Researcher: The target is a MaoC-like domain-containing protein from Actinomycetes.

Target sequence: MTTMLSPAVGDSLPEFTRTTDFAHWNRYAAVNDEFVPIHMDEEAGRAAGYSGAFGMGNLQWAYLHNLVRDWLGGAGRIVSLRCQFRAVNTRGMTVCARGTVTAVRVEDGVRLVDLDVWTEDQDGNQIAPGKAVVELD

Starting minibinder: ERYQVITYTDEDGKERSVVLPVPDPEDEKDAEEMGRLAEILSSEEIIELAERKLKGYPKEVREFILSNLRKYLKPELQ

Backbone model:
């Protein structure tokens, strides 16, 4: 049975939280064909001129999709999701993905929901702000 | 298709460079699915997947990446 979703402007999405380290980054690299050593290996990060390795931006983008899908369930589909990478994901950082409903609208008989979405660290520092649009069934 | 140049130190301490493709994650469904798969697959399944995806890579790069994956995904064997 599909759960009925009744979003309202101002609703907060259930948060999506992960504490990440090299295992998370290496697993994602393998799944996404993103074999970029600066995201996978500490010494590769240092050789490239960083203080060490750091998480890939595409993982933040994937986490924002997971946030929205967990909220949406089977009630619709993600039409678009975009974000900016304002800070890096470092080892042991707790990444908190969050979102709010900013509009509920109808276009050509299709029900749409606009969302603000973002990731932040455990101290509330912004990592990747963005926006999403979903279509309700 | 995008590419990057990767510099690494081989087993003999020599600095080496290789060109590797970088995928362009354009599909919202793929992004969500990949995030889930990275969490759901076992370490063995991830390593097997990587072995398959790396078949077209130079041997030195393949061995480096697989060694790195084993180091972080199966640390009990280190």
């Amino acid at each position: 049975m599909t759960t009925m979703l009744s979003p309202a402007v101002g609703d907060s999405l259930p948060e999506f939280t992960r504490t990440t380290d090299f295992a998370h980054w290496n697993r994602y690299a393998a799944v996404n064909d993103e074999f970029v050593p600066i995201h996978m290996d500490e010494e590769a990060g240092r050789a490239a001129g960083y203080s060490g390795a750091f998480g890939m931006g595409n993982l933040q983008w994937a986490y924002l999709h997971n946030l929205v899908r967990d909220w949406l369930g089977g009630a619709g589909r993600i039409v678009s999701l975009r974000c900016q990478f304002r800070a890096v994901n470092t080892r042991g950082m707790t990444v908190c993905a969050r979102g709010t409903v900013t509009a509920v609208r109808v276009e050509d008989g299709v029900r749409l929901v606009d969302l603000d979405v973002w990731t932040e660290d455990q101290d509330g520092n912004q990592i990747a702000p963005g926006k999403a649009v979903v279509e309700l069934d | 298709e995008r590419y990057q140049v990767i510099t690494y130190t081989d087993e003999d301490g020599k600095e080496r460079s290789v060109v590797l493709p970088v995928p362009d994650p354009e599909d919202e469904k793929d992004a969500e699915e990949m995030g889930r798969l990275a969490e759901i697959l076992s370490s063995e399944e991830i390593i097997e997947l990587a072995e398959r995806k790396l078949k077209g890579y130079p041997k030195e790069v393949r061995e480096f990446i697989l060694s790195n994956l084993r180091k972080y995904l199966k640390p009990e064997l280190q």

Modeller: All structures and binding effects here come from a prediction model, not from laboratory measurements.

Researcher: I'm tempted to drop P25Q/I46D/Y72S from the panel. Would I miss a better binder?

Modeller: No, predicted binding declines sharply. Binder P25, I46 and Y72 originally rest against target W61, R27 and F22, respectively, and the variant cannot be placed reliably. Polar replacements probably remove useful packing, though no single mutation can be blamed.

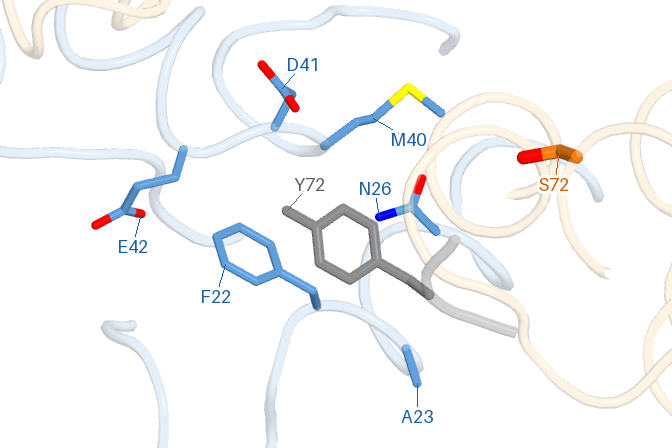
Y72S overlaid on the earlier pose near target F22, with the old side chain gray, the new one orange and target residues blue. Dashes in these pictures mark polar contacts in a single prediction; the text follows the consensus of the predictions, so the two can differ.

Researcher: Is E32L worse at binding than the working design?

Modeller: Yes, it is predicted to be worse. Binder E32 lies against target R69; leucine adds target H65 and I78, but binder R36 now sits near R69. Losing an acid between positive charges may outweigh the extra packing.

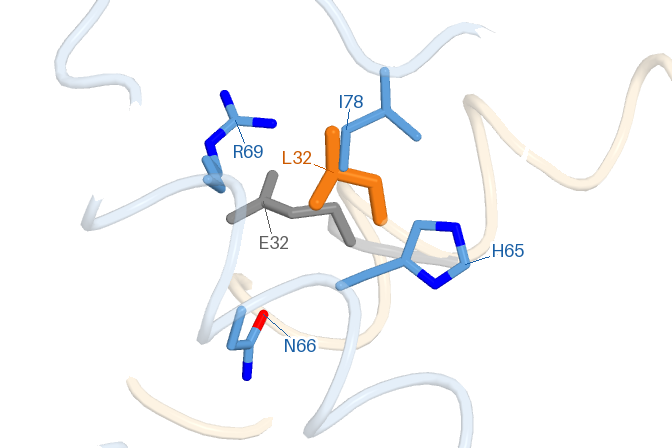
E32L beside target H65, N66, R69 and I78.

Researcher: Is R36E/L41V/I46M likely to gain or lose affinity?

Modeller: It is expected to lose affinity. Binder E36 reaches target R69, V41 adds packing against target R27 and V31, and M46 adds target N26. However, binder A38 loses its backbone hydrogen bond to target R27, and binder E28 and L49 lose packing, which may cost more.

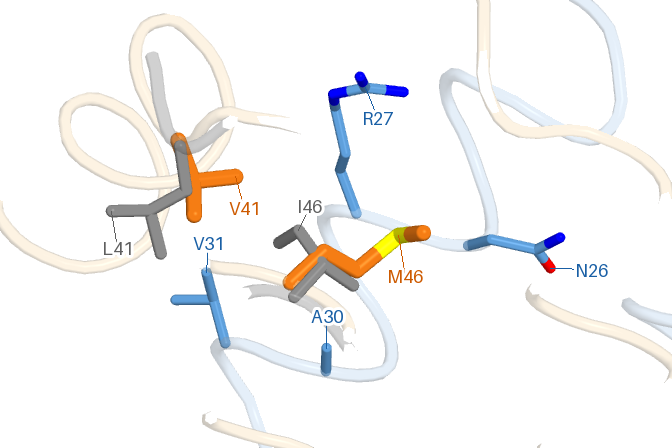
I46M and L41V with target N26, R27, A30 and V31.

Researcher: Would E39I/A50L bind any differently from the working design?

Modeller: Yes, far more weakly in the prediction, with no dependable binding arrangement. Isoleucine cannot keep binder E39's salt bridge to target R18, and leucine may crowd target F35, where binder A50 sits. Either could contribute.

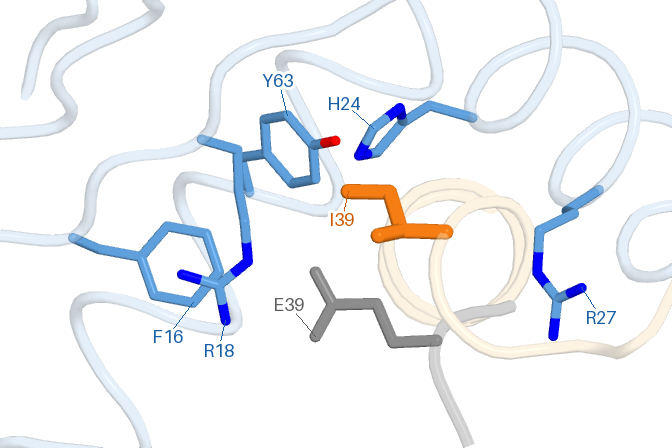
E39I overlaid on the earlier pose near target F16, R18 and R27.

Researcher: Would ordering P25W/K53M give me a better binder?

Modeller: No, the prediction is an equivalent binder, so the working design stays. Binder residue 25 leaves target W61 and only grazes N58. M53 still touches target D33 but loses the salt bridge and the hydrogen bonds to the backbone of target A30 and V31. A new hydrogen bond from binder Y57 to target D33 may compensate.

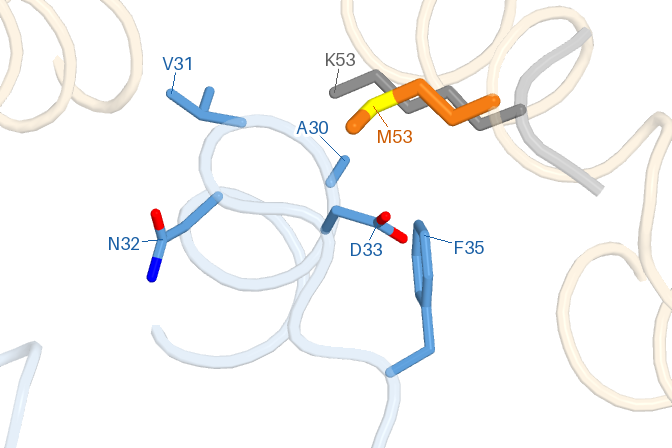
K53M beside target A30, V31 and D33.

Researcher: If I drop I6L/L37F, do I miss a better binder?

Modeller: No, drop it; modelled binding declines. Binder residue 6 moves from target P37 to F54, F85, A87 and V88, while residue 37 stays against target V31. These contacts don't explain the decline.

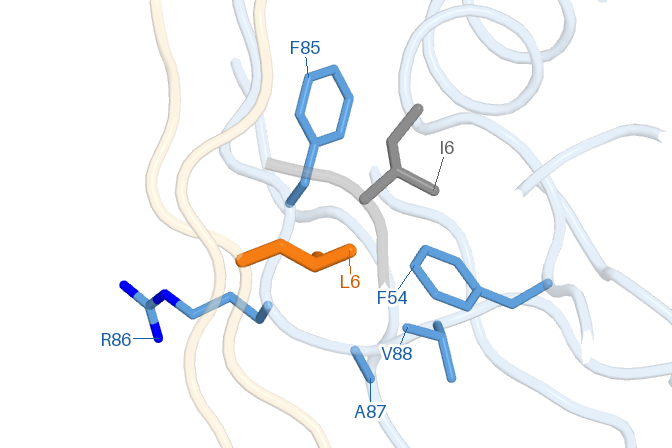
I6L near target F54, F85, A87 and V88, with the old binder overlaid on the new pose.

Researcher: Is L37T/A38M/L49I worse than the working design?

Modeller: Yes, its predicted binding is worse. Binder M38 reaches further, adding target H24, L59 and Y63, and T37 keeps target V31, but I49 slips off that valine. Poorer hydrophobic cover there, or crowding by methionine, could be responsible.

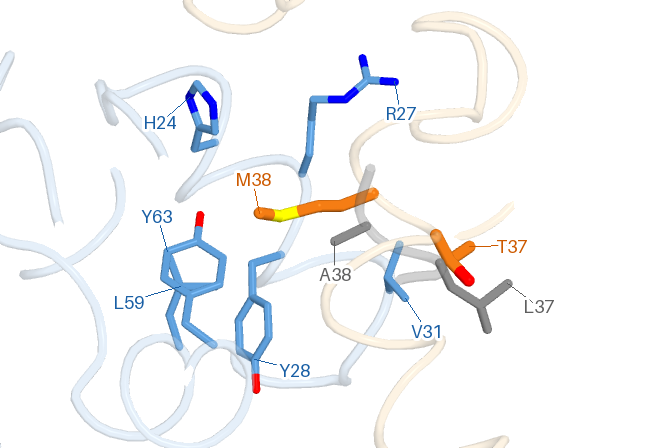
A38M and L37T among target H24, R27, Y28, V31, L59 and Y63.

Researcher: Assess whether A50L alone would gain or lose affinity.

Modeller: It is predicted to lose affinity. Leucine keeps target F35 and adds target A30, but the space probably suits a small side chain. The loss is milder than with E39I/A50L, suggesting E39I does additional harm there.

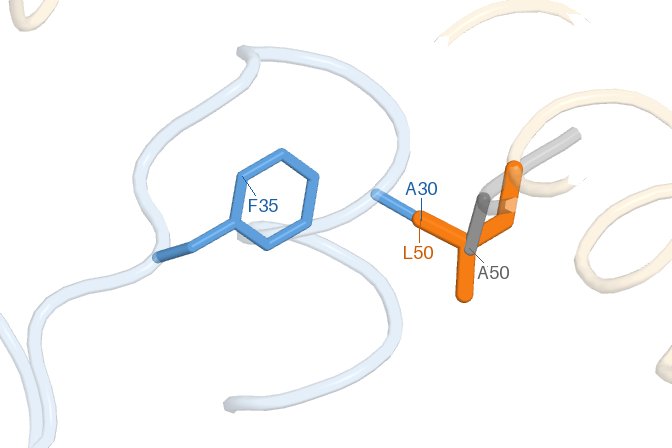
A50L against target A30 and F35.

Researcher: Would I40V change binding at all?

Modeller: Yes, computed binding is weaker. Both side chains only brush target R27, so the contacts offer no explanation.

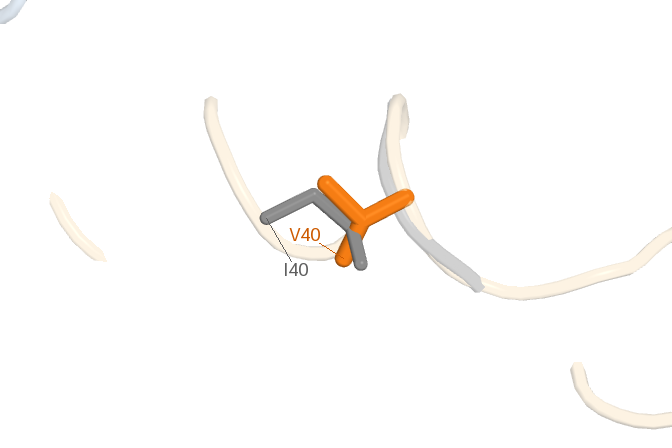
I40V, with no target residue near enough to draw.

Researcher: Would ordering V22I/M34A/F64Y improve on what I have?

Modeller: Yes, it is predicted to bind better and becomes the working design. Binder Y64 keeps target P37 and adds a hydrogen bond to target D41, which phenylalanine's ring cannot make. Binder A34 only skims target V31, where methionine packed, and residue 22 has no lasting target contact either way. The new bond plausibly helps, but its effect isn't isolated.

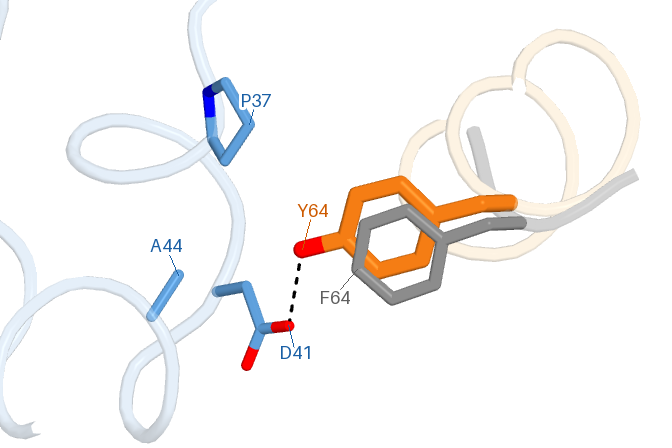
F64Y with target P37, D41 and A44.

Researcher: I'm tempted to leave out I65F. Would I miss a better binder?

Modeller: Yes, keep it; predicted binding improves, and it joins the working design. Binder I65 touches target F35 and M40; phenylalanine keeps both and adds target P37. The larger ring probably fills this hydrophobic patch more completely.

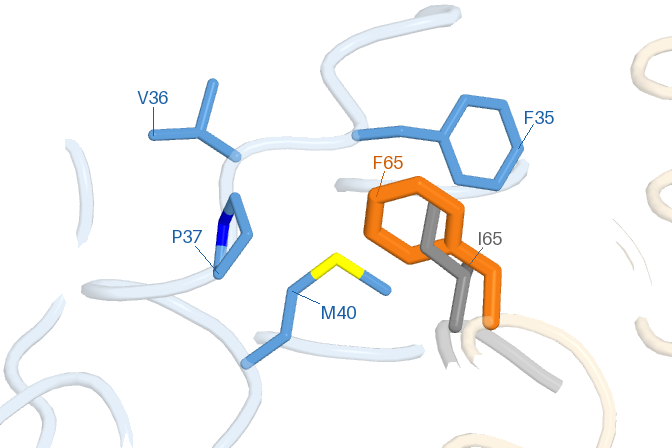
I65F against target F35, P37 and M40.

Researcher: Does L41F bind worse than the working design?

Modeller: No, they are comparable in the prediction, so leucine stays. Binder residue 41 hydrogen-bonds to target R27 through its backbone, and phenylalanine preserves that.

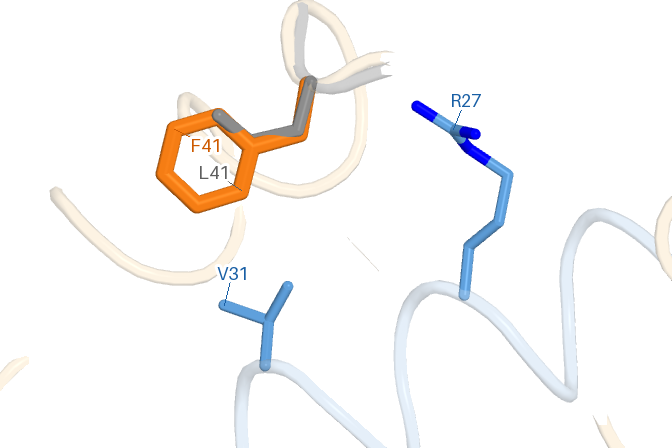
L41F near target R27 and V31.

Researcher: Is L41M likely to gain or lose affinity?

Modeller: Likely neither; predicted affinity holds, and leucine again stays. The same backbone bond to target R27 persists, which may explain why these side chains matter so little.

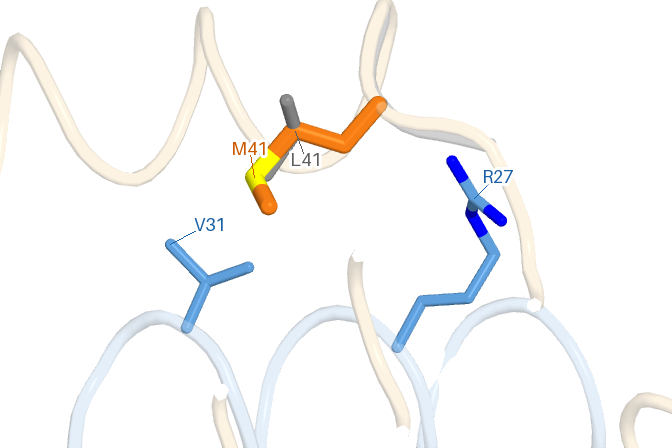
L41M near target R27 and V31.

Researcher: Would Y64H/L69I bind any differently?

Modeller: Yes, more strongly in the model, and both mutations carry forward. Binder H64 keeps the hydrogen bond to target D41 while leaving P37; I69 keeps target N26 and M40 while leaving A30. Elsewhere, binder Q4 gains a hydrogen bond to target F85's backbone, and binder I6 meets target F85 and A87. The benefit may come from this reseating of the first strand.

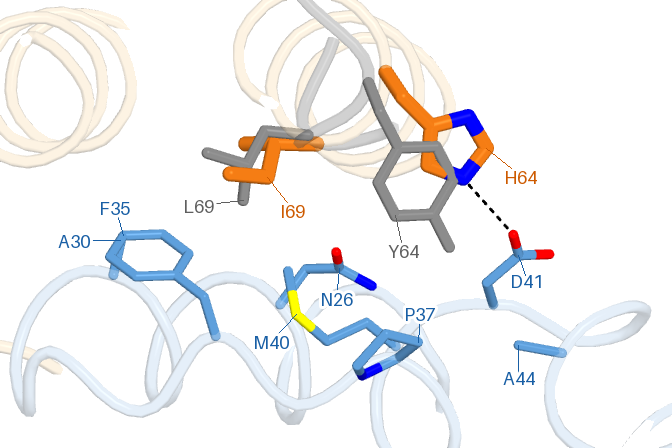
L69I and Y64H with target N26, A30, P37, M40 and D41.

Researcher: Would ordering G35A/K53R get me a better binder?

Modeller: No, a far worse one is predicted. Binder R53 keeps lysine's contacts, whereas A35 meets target Y63 and loses glycine's backbone hydrogen bond to target N66. The binder's first strand also loses contacts with target F85, A87 and T90. The added methyl may disturb a close helix fit, though arginine could contribute.

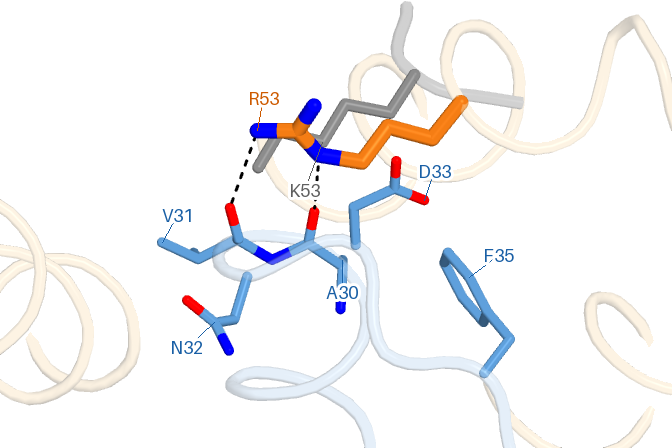
K53R beside target A30, V31, D33 and F35.

Researcher: Would dropping Q4Y mean missing a better binder?

Modeller: No, predicted binding declines. Tyrosine loses glutamine's hydrogen bond to target F85's backbone and lies against target V36 and P37 instead. Binder I6 leaves target F85 and A87, and binder Y8 leaves target V88, suggesting glutamine helps position the strand.

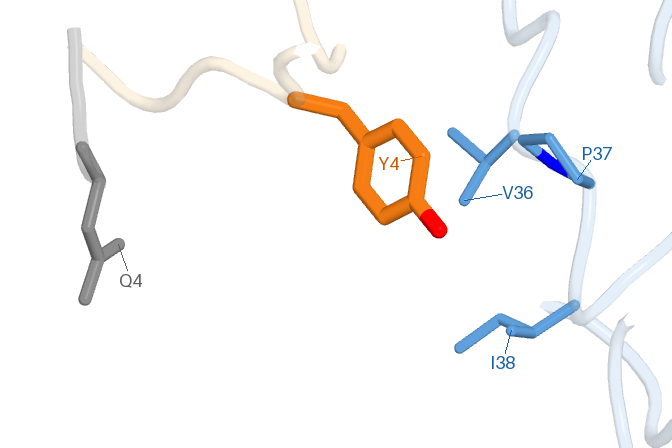
Q4Y near target V36, P37 and I38, with the old binder overlaid on the new pose.

Researcher: Which design is best overall?

Modeller: The one carrying V22I/M34A/F64H/I65F/L69I, which is predicted to bind far better than the start, with a confidently modelled interface.

Final sequence: ERYQVITYTDEDGKERSVVLPIPDPEDEKDAEEAGRLAEILSSEEIIELAERKLKGYPKEVREHFLSNIRKYLKPELQ

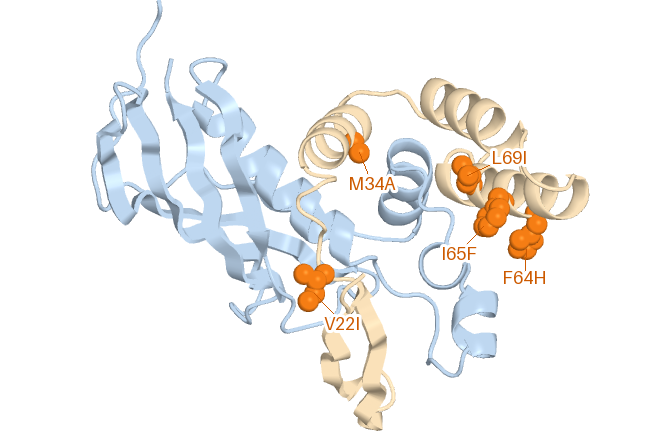
The final complex, with the target pale blue, the binder pale orange and side chains that differ from the start as orange spheres.

Researcher: What does this target want from a binder?

Modeller: The predictions favor hydrophobic cover over target F35, P37 and M40, most clearly from phenylalanine at binder position 65, with a small alanine at 50. Nearby, they favor a hydrogen-bonding side chain at 64 facing target D41, although that evidence comes from combined mutations. On the binder's first strand, Q4 suits the backbone of target F85, while I6 and Y8 cover target A87, V88 and T90.

They also favor keeping binder E39 and E32, acids near target R18 and R69, and small residues at binder 35 and 38, whose backbones bond to target N66 and R27. Binder position 41 tolerates leucine, phenylalanine or methionine.

The predictions argue against added bulk at binder 50, shortening I40 and, with less certainty about each position, small polar replacements for I46 and Y72, which cover target R27 and F22. Extra contacts alone are a poor guide, since several variants gain them while losing predicted affinity.